Nanobody substitutions at a transglycosylase SLT domain

A phenylalanine on one of the target's helices lay in the midst of this binding site, with a tyrosine, a tryptophan and valines nearby and an aspartate on an adjoining loop. The target was a transglycosylase SLT domain-containing protein, and the binder was a nanobody. All structures and binding effects described here were predicted by computation, not measured in a laboratory.

Target sequence: MPLARLLCLNWCRLAAALLLVASSVAAHAASGDCFEQAGTYQGVNPTVLRAIVWFESKGDAGAIHRNADGSVDIGQAQINSIHFGTLARYGVPRHALTDACVNVFVAAWLLKQKMVRHGNTWRAIGAYHSETPAHRDAYARSIQRVLMSWGELRADR

Starting nanobody: EVQLQASGGGLVQPGGSLRLSCAASGIFRPFAYMSWYRQAPGKQREVVATISLSGSTKYQDSVEGRFTISRDMAKNTVYLQMNSLKPEDTAVYFCNARALFDPDGNYWGQGTQVTVSS

Modelled complex:
């Protein structure tokens, strides 16, 4: 298998020797491959889901954060309480959001809704966090930086 | 439509082992929880073991240490390994799955008979 094909999958970073590190980190994070399964189920990029989780909580399934507006973010993808009513109607009670894999499936479901609205674009990824353009675009750049640090996105963009 | 098919029951002597399987068929759905229940003659159906999507497990006290629930997400199947079986484990065993993103997503399988008899 030519090494160049691995580069297409995993990105170049720091030197060719670091390409495999990002692949190992991404593969190691799969809990029964929940990111791959959630991404496949919703039709969203599982590496983006991993980046969102890393940025939001560093993978802490028990993370709970209270926002200034009184809303609450739960789990490794920091699912906001504005969604709790809808999720409960779809069989996802609030307490299930601390299950690491349920949380990722919900994040994928929310990201899919943004992709439907904004296309498969960085705008959609930013819109996962906020529809406000300044916050949306800043969030997208933050996710881009995580992906670049993993070698999953080239800096020449 | 999702359908659950339980299998692996049978007749076994006390101290023996059985492995139950419950395969989901139809439209693929992620299940937040999959569980095994059992119902002995004249008794209420009771939860035996539950496994979450992340793999966290809970057991009824009377089976903890003897039974092991597991799942294969690629095959959309849940298993119950039953070791050190006792006559009081005799029951019809049912699998149950709670689907994500489906307001009606509480699915039950047909039962499989487990009989522990000397």
């Amino acid at each position: 298998m030519p090494l160049a094909r691995l580069l297409c999958l995993n990105w170049c970073r720091l030197a060719a020797a670091l390409l495999l590190v990002a692949s190992s980190v991404a593969a190691h994070a799969a809990s029964g491959d929940c990111f791959e399964q959630a991404g496949t189920y919703q039709g969203v990029n599982p590496t983006v889901l991993r980046a969102i989780v890393w940025f939001e909580s560093k993978g802490d399934a028990g993370a709970i954060h209270r926002n200034a507006d009184g809303s609450v973010d739960i789990g490794q993808a920091q699912i906001n309480s504005i969604h709790f009513g809808t999720l409960a109607r779809y069989g996802v009670p609030r307490h299930a959001l601390t299950d690491a894999c349920v949380n990722v499936f919900v994040a994928a479901w929310l990201l899919k809704q943004k992709m439907v609205r904004h296309g498969n674009t960085w705008r959609a990824i930013g819109a996962y966090h906020s529809e406000t353009p300044a916050h949306r675009d800043a969030y997208a750049r933050s996710i881009q930086r995580v992906l670049m640090s993993w070698g999953e996105l080239r800096a020449d963009r | 439509e999702v359908q659950l098919q339980a299998s692996g029951g049978g007749l076994v002597q006390p101290g023996g082992s059985l492995r139950l399987s419950c395969a989901a068929s139809g439209i693929f759905r992620p299940f937040a929880y999959m569980s095994w229940y059992r119902q002995a003659p004249g008794k209420q159906r009771e939860v035996v073991a539950t496994i979450s999507l992340s793999g966290s497990t809970k057991y009824q006290d009377s089976v903890e240490g003897r039974f092991t629930i597991s799942r294969d997400m690629a095959k959309n199947t849940v298993y119950l390994q039953m070791n050190s079986l006792k006559p009081e484990d005799t029951a019809v065993y049912f699998c149950n799955a709670r689907a994500l993103f489906d307001p009606d997503g509480n699915y039950w399988g047909q039962g499989t008979q487990v009989t522990v008899s000397s």

Numbering runs sequentially along each chain, without an antibody numbering scheme. That phenylalanine was the target's Phe105, and all three of the nanobody's binding loops reached it: Pro30 from CDR1, Leu53 from CDR2, and Leu100 and Phe101 from CDR3. The nanobody's Phe28 rested on the target's Tyr41, while its Ser52 and Ser54 hydrogen-bonded to the target's Asp99. Each mutant was made from the current lead, initially this starting design, and compared with it. Substitutions always refer to the nanobody.

1. R29G ranked lower than the starting design. Arg29, in CDR1, had only grazed the target's Tyr41, yet the mutant could not be placed on the target with confidence. So small a contact hardly explained this, though glycine may have loosened the loop.

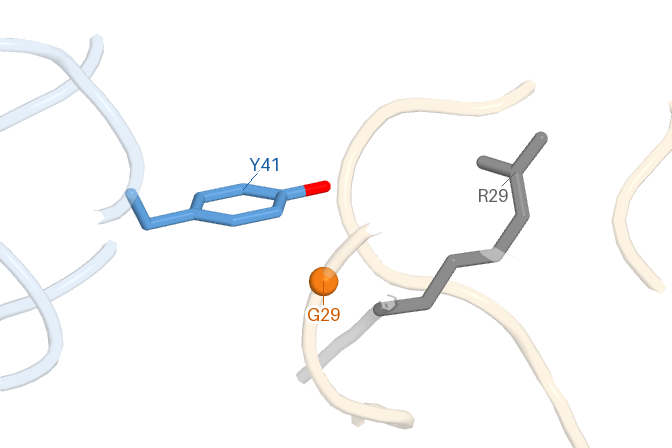
R29G near the target's Tyr41, with the old side chain in gray, the new one in orange and target residues in blue. Here and below, any dashes link polar atoms that lie close in one sampled model; only those that persist from model to model count as bonds in the text.

2. P103T was predicted to bind more weakly. Pro103, in CDR3, had brushed the target's Arg89 and Tyr90, and threonine left the binding mode uncertain. Those faint contacts offered no clear reason, and the starting design remained the current lead.

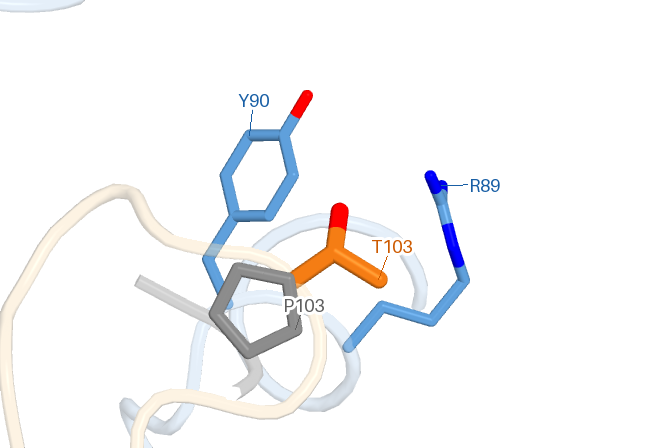
P103T beside the target's Arg89 and Tyr90.

3. R98L/P103A/D104N, all in CDR3, ranked far higher. Arg98 had scarcely reached the target's Gly91, whereas leucine settled against its Pro93, a natural pairing of nonpolar side chains. Ala103 stayed as peripheral as the proline, and position 104 had no steady contact before or after. Elsewhere, the nanobody's Tyr33 gained the target's His95 and Ala96, while framework Met73 left the target's Gln37. No substitution could claim the gain alone, and all three were carried into the new lead.

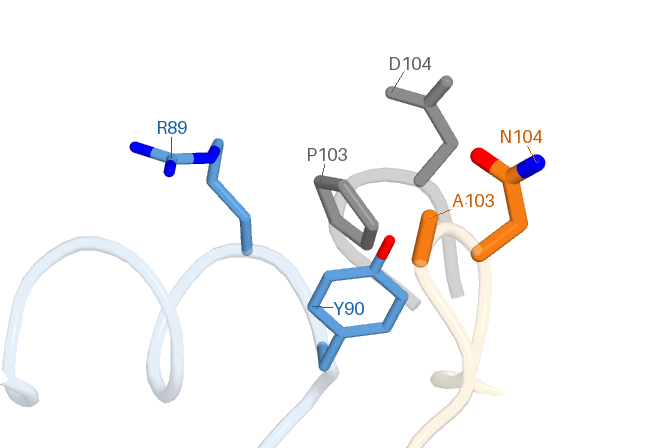
P103A and D104N, with the target's Arg89 and Tyr90.

4. With L53K/S54T/S56G, the nanobody was expected to be a much weaker binder. In CDR2, Leu53 had lain against the target's Cys101, Val102 and Phe105, and Ser54 had bonded to its Asp99 through both backbone and side chain. Ser56 had no steady partner. No reliable complex emerged. A charged lysine on that greasy patch was one plausible cause, and a disturbed serine site was another.

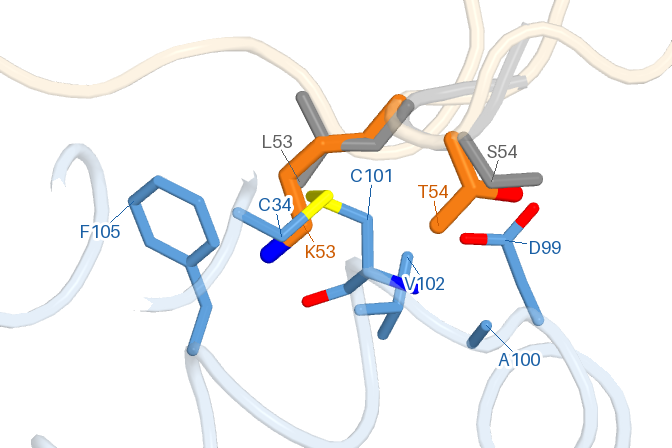
L53K and S54T laid onto the earlier design's pose, near the target's Asp99, Cys101, Val102 and Phe105.

5. A32L/L100I/N104D ranked far worse than the current lead. In CDR1, Ala32 had just skimmed the target's Val102, and leucine now reached its Pro93 and Ala96. Ile100 kept the target's Val92 but lost Phe105, and position 104 still had no steady partner. The nanobody's Tyr33 and Leu98 lost their packing, although Met73 regained the target's Gln37. Leu32 may have displaced those two from the surface they had occupied, so its new contacts came at a price.

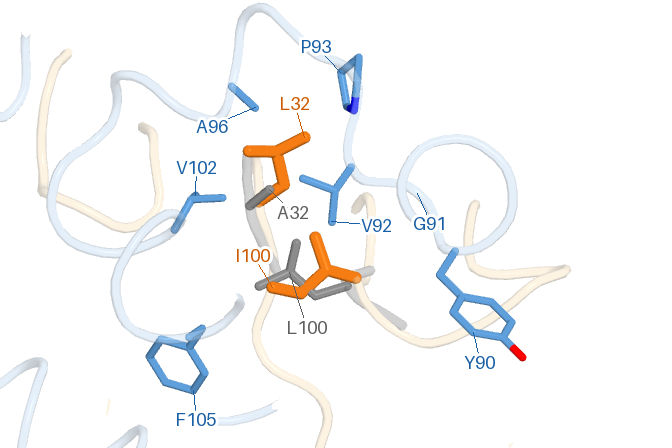
L100I and A32L among the target's Val92, Pro93, Ala96 and Phe105.

6. F28W was predicted to bind much more tightly. Phe28, in CDR1, had rested only on the target's Tyr41. Tryptophan kept that contact and extended to the target's Ala30, suggesting that its larger ring system covered nonpolar surface beyond phenylalanine's reach. Here the gain belonged to a single substitution, and the mutant became the current lead.

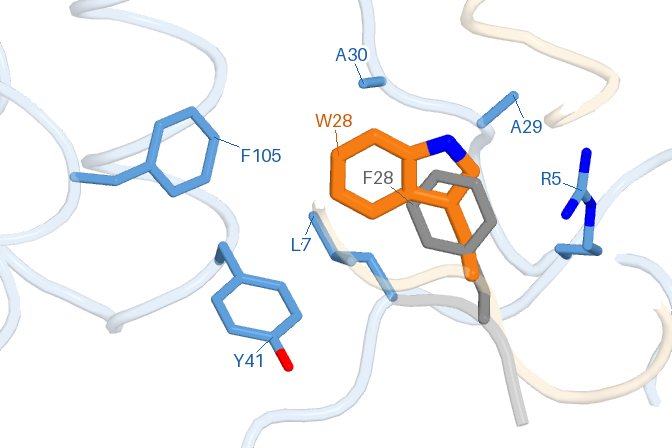
F28W by the target's Ala30 and Tyr41, with the old binder laid onto the new pose.

7. W28F/L53M/A99P fell far lower in the ranking. Returning to phenylalanine gave up the target's Ala30. Met53 covered the same patch as leucine, and Pro99, in CDR3, only grazed the target's Tyr90 and Gly91. The nanobody's Met73 picked up the target's Cys101, but Tyr33 lost the target's His95, and Leu98 its Pro93. Removing the tryptophan probably accounted for part of the drop, and proline may have reshaped CDR3.

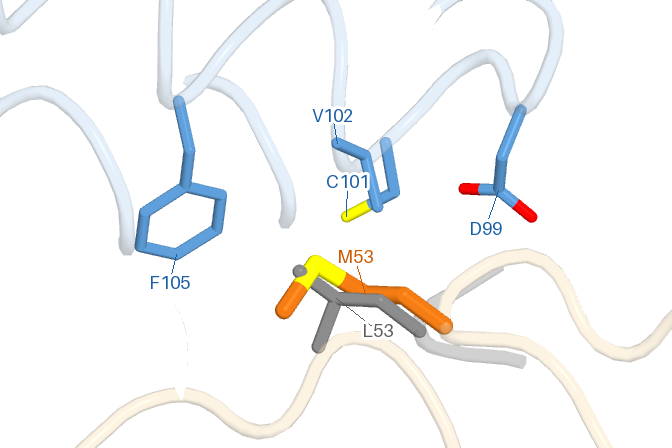
L53M with the target's Cys101, Val102 and Phe105.

8. W28Y was expected to be a weaker binder. Like phenylalanine, tyrosine lay against the target's Tyr41 without reaching Ala30. Being aromatic was apparently not enough here, and a hydroxyl did not make up for tryptophan's breadth. Trp28 stayed.

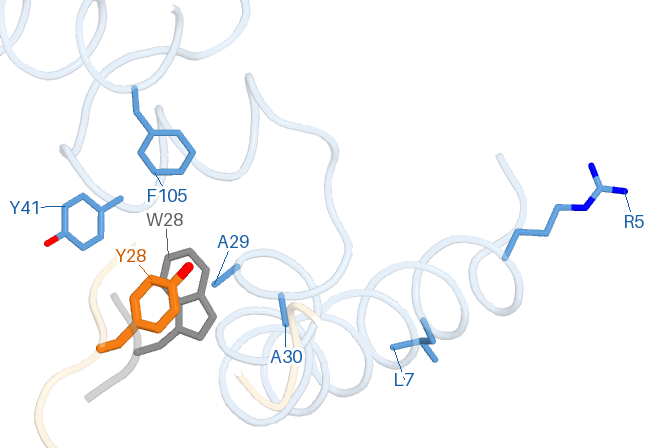
W28Y near the target's Ala30 and Tyr41.

9. Y33F/A99Q/A103P ranked much worse. Phe33, in CDR1, met the target's His95 and Ala96 just as tyrosine had. Gln99 remained barely in touch with the target's Gly91, and Pro103 with its Arg89 and Tyr90. These nearly unchanged contacts did not explain so large a loss.

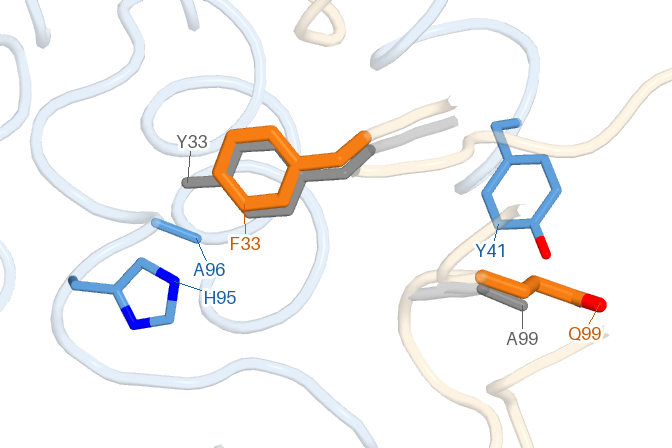
Y33F and A99Q, with the target's Tyr41, His95 and Ala96.

10. For R29K/L53K/D102N, much weaker binding was predicted, and the complex could not be modelled confidently. Lys29 preserved the charge at a marginal position. Asp102, in CDR3, had bonded to the target's Tyr90 backbone to backbone, which asparagine could in principle also do. Suspicion therefore fell again on burying Lys53 against the target's Val102 and Phe105, although that substitution was never tested alone.

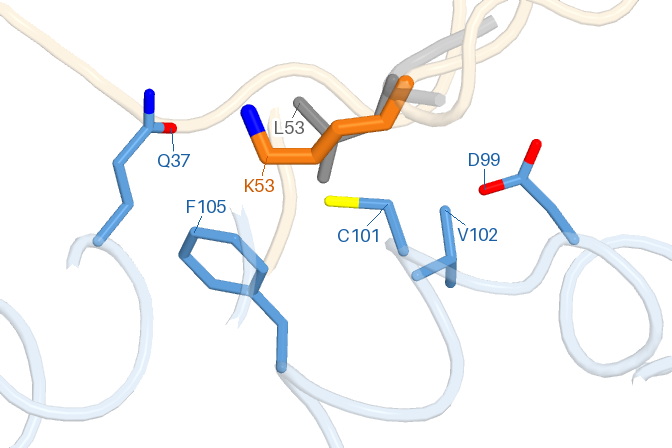
L53K near the target's Cys101, Val102 and Phe105.

11. S54T on its own ranked far below the current lead. Threonine lost serine's backbone and side-chain hydrogen bonds to the target's Asp99 and leaned on its Ala96 instead. Tyr33 also slipped off the target's His95, and Leu100 off its Val102. Threonine still carries a hydroxyl, so its extra methyl group probably spoiled a close fit. This substitution might also have sufficed to sink the fourth mutant.

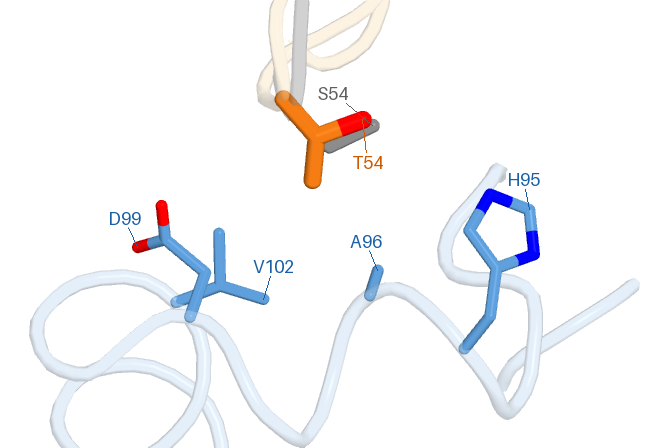
S54T near the target's Ala96 and Asp99, with the old binder laid onto the new pose.

12. G26Y/P30R/S52P was expected to be a far weaker binder, with no trustworthy placement on the target. Gly26, in CDR1, had no steady contact, but Pro30 had nestled against the target's Tyr41 and Phe105, and Ser52 had bonded to its Asp99. Arginine brought a long, charged chain to an aromatic surface, and proline removed a hydrogen-bond donor. Either could have been responsible.

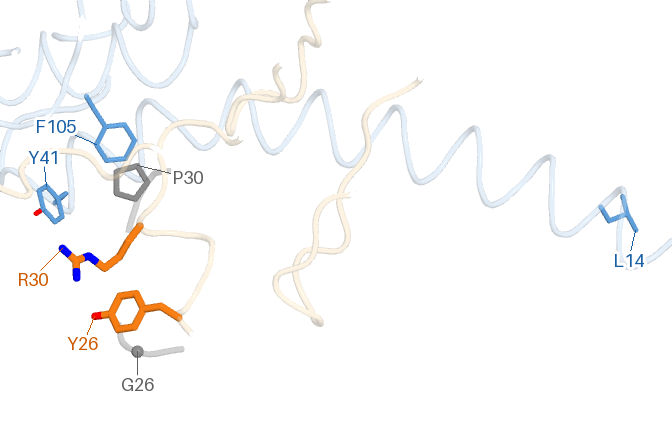
P30R and G26Y, with the target's Leu14, Tyr41 and Phe105.

13. I27T/L53A/S54R also ranked much lower, and its binding mode was unresolved. Ile27, in CDR1, had no regular partner. Alanine was probably too short to cover the target's Cys101, Val102 and Phe105 as Leu53 had. Arginine might seem a good match for the target's Asp99, but it was presumably too bulky for a position where even threonine had fared badly.

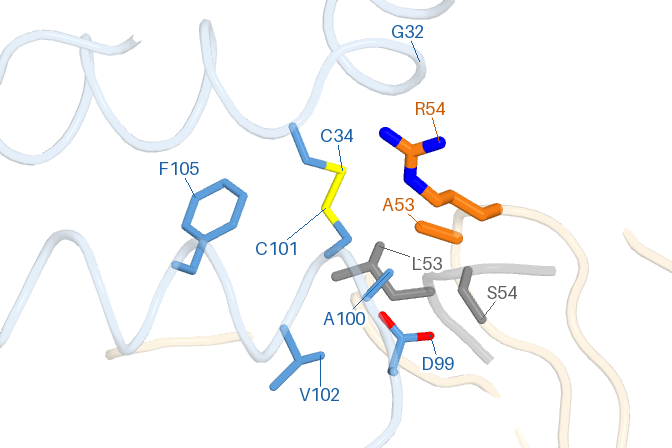
S54R and L53A near the target's Asp99, Cys101, Val102 and Phe105.

14. L98D was predicted to bind far more weakly. Leucine had pressed against the target's Pro93, while aspartate made no lasting contact. A proline ring offers nothing to compensate a charge, which may be why neither aspartate nor the original arginine packed there. This supported a role for Leu98 in the third mutant's gain.

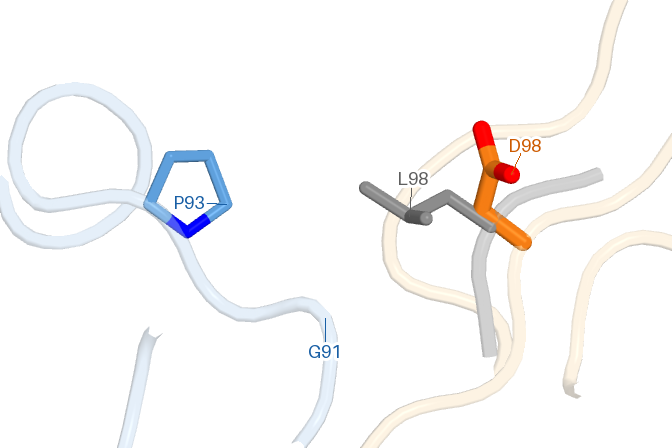
L98D beside the target's Gly91 and Pro93.

15. G26E/A32P/S54L ranked far worse and gave no dependable complex. Gly26 had lacked a steady partner, and Ala32 had only brushed the target's Val102. Leucine at 54 had no hydroxyl to offer the target's Asp99, a likely cost, though proline could also have distorted CDR1.

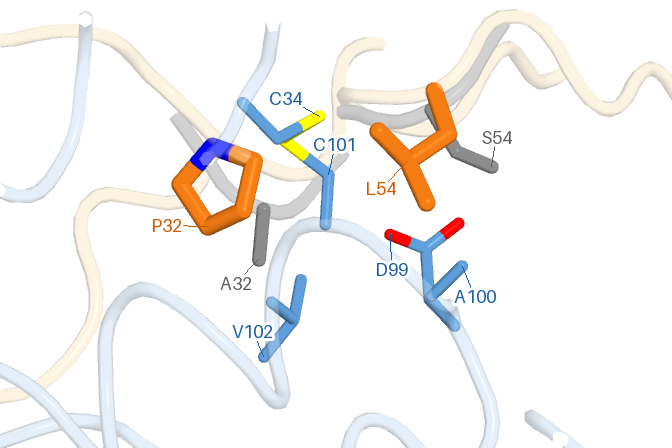
S54L and A32P laid onto the earlier design's pose, near the target's Asp99, Cys101 and Val102.

16. Y33W/L100Y/F101W made for a much weaker binder in the predictions, with no convincing fit. All three enlarged side chains that already met the target: Tyr33 at its His95 and Ala96, Leu100 at its Val92, Val102 and Phe105, and Phe101 among its Tyr41, Val92, Phe105, Val106 and Trp109. Extra bulk had helped at position 28, but at least one of these sites perhaps lacked room.

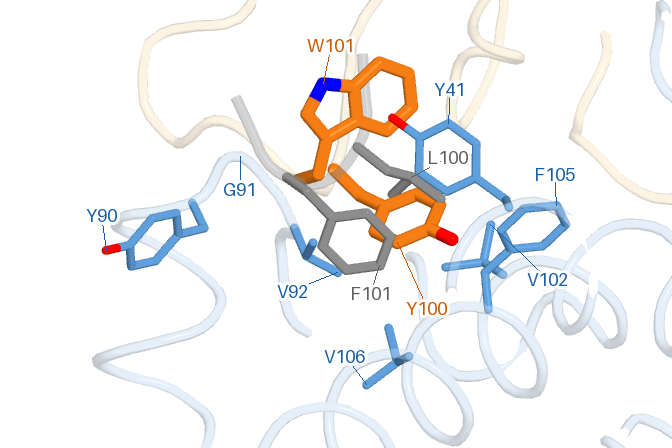
L100Y and F101W laid onto the earlier design's pose, among the target's Tyr41, Val92, Phe105 and Val106.

17. W28F/R29S/D102S ranked much lower. Ser29 gained a hydrogen bond to the target's Tyr41, and Ser102 kept the backbone bond to its Tyr90. However, Phe28 lost the target's Ala30 and barely reached Tyr41. Tyr33, Leu100 and Phe101 lost the target's His95, Val102 and Val92, respectively. The new polar contact apparently could not offset so much lost packing.

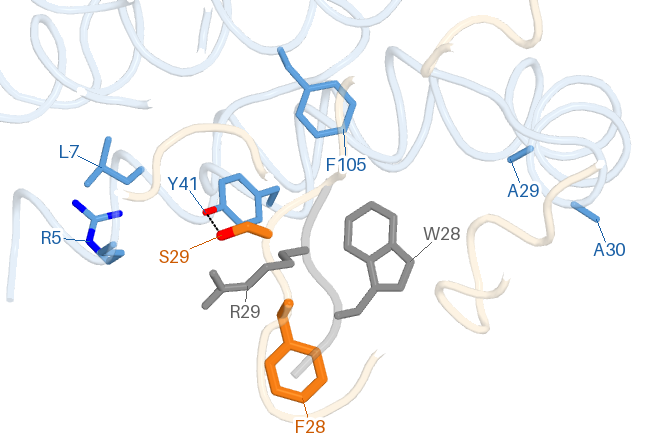
W28F and R29S near the target's Ala30 and Tyr41.

18. Y33W/S54T/F101K was expected to be a far weaker binder, and its position on the target was uncertain. It combined the already costly Thr54 with a larger ring facing the target's His95 and Ala96. It also put a lysine where Phe101 had filled an aromatic and valine-lined site. That charge was probably unwelcome, but its effect could not be separated from the others.

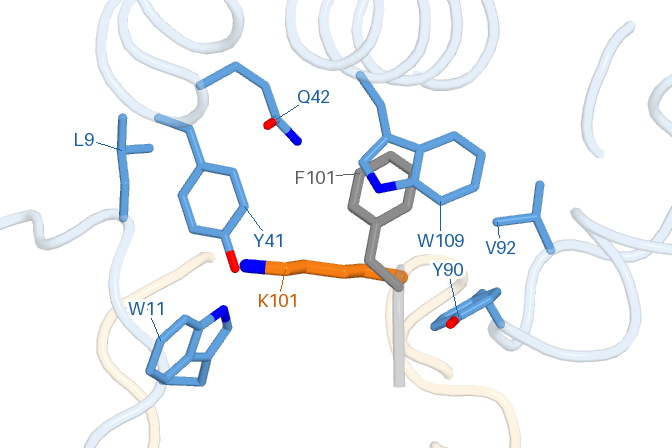
F101K laid onto the earlier design's pose, near the target's Tyr41, Val92 and Trp109.

The best design overall was the sixth mutant, carrying F28W/R98L/P103A/D104N. It ranked far higher than the start, and its interface was predicted with confidence.

Final nanobody: EVQLQASGGGLVQPGGSLRLSCAASGIWRPFAYMSWYRQAPGKQREVVATISLSGSTKYQDSVEGRFTISRDMAKNTVYLQMNSLKPEDTAVYFCNALALFDANGNYWGQGTQVTVSS

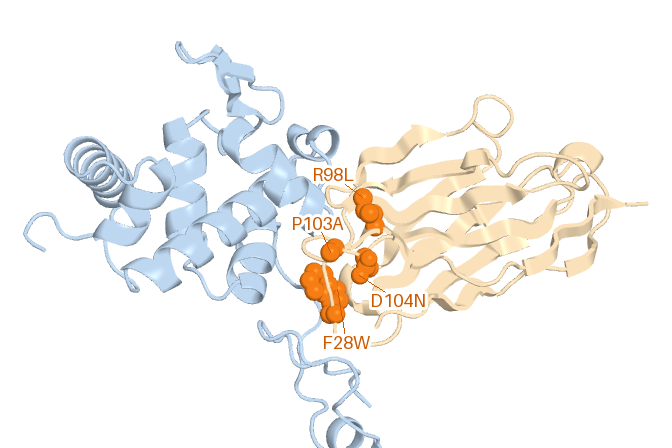
The final complex, with the target in pale blue, the nanobody in pale orange and side chains that differ from the start as orange spheres.

For this target, the predictions favored a well-fitted nonpolar surface with small polar anchors. The nanobody's Pro30, Leu53, Leu100 and Phe101 surrounded the target's Phe105, and the backbone of its residues 101 and 102 bonded to the target's Tyr90. The clearest preferences were tryptophan at 28, spanning the target's Tyr41 and Ala30; leucine at 98, on its Pro93; and serine at 54, joining Ser52 at its Asp99. Tyr33 completed the interface at the target's His95 and Ala96.

The predictions argued against a smaller ring at 28, charge at 98 and anything larger than serine at 54. On the less direct evidence of combined substitutions, they also disfavored charge at 30, 53 or 101 and added bulk at 32, 33, 100 or 101. Even lightly touching positions such as 29 and 103 could not be changed freely, and new contacts accompanied better rankings only when the main packing and hydrogen bonds survived.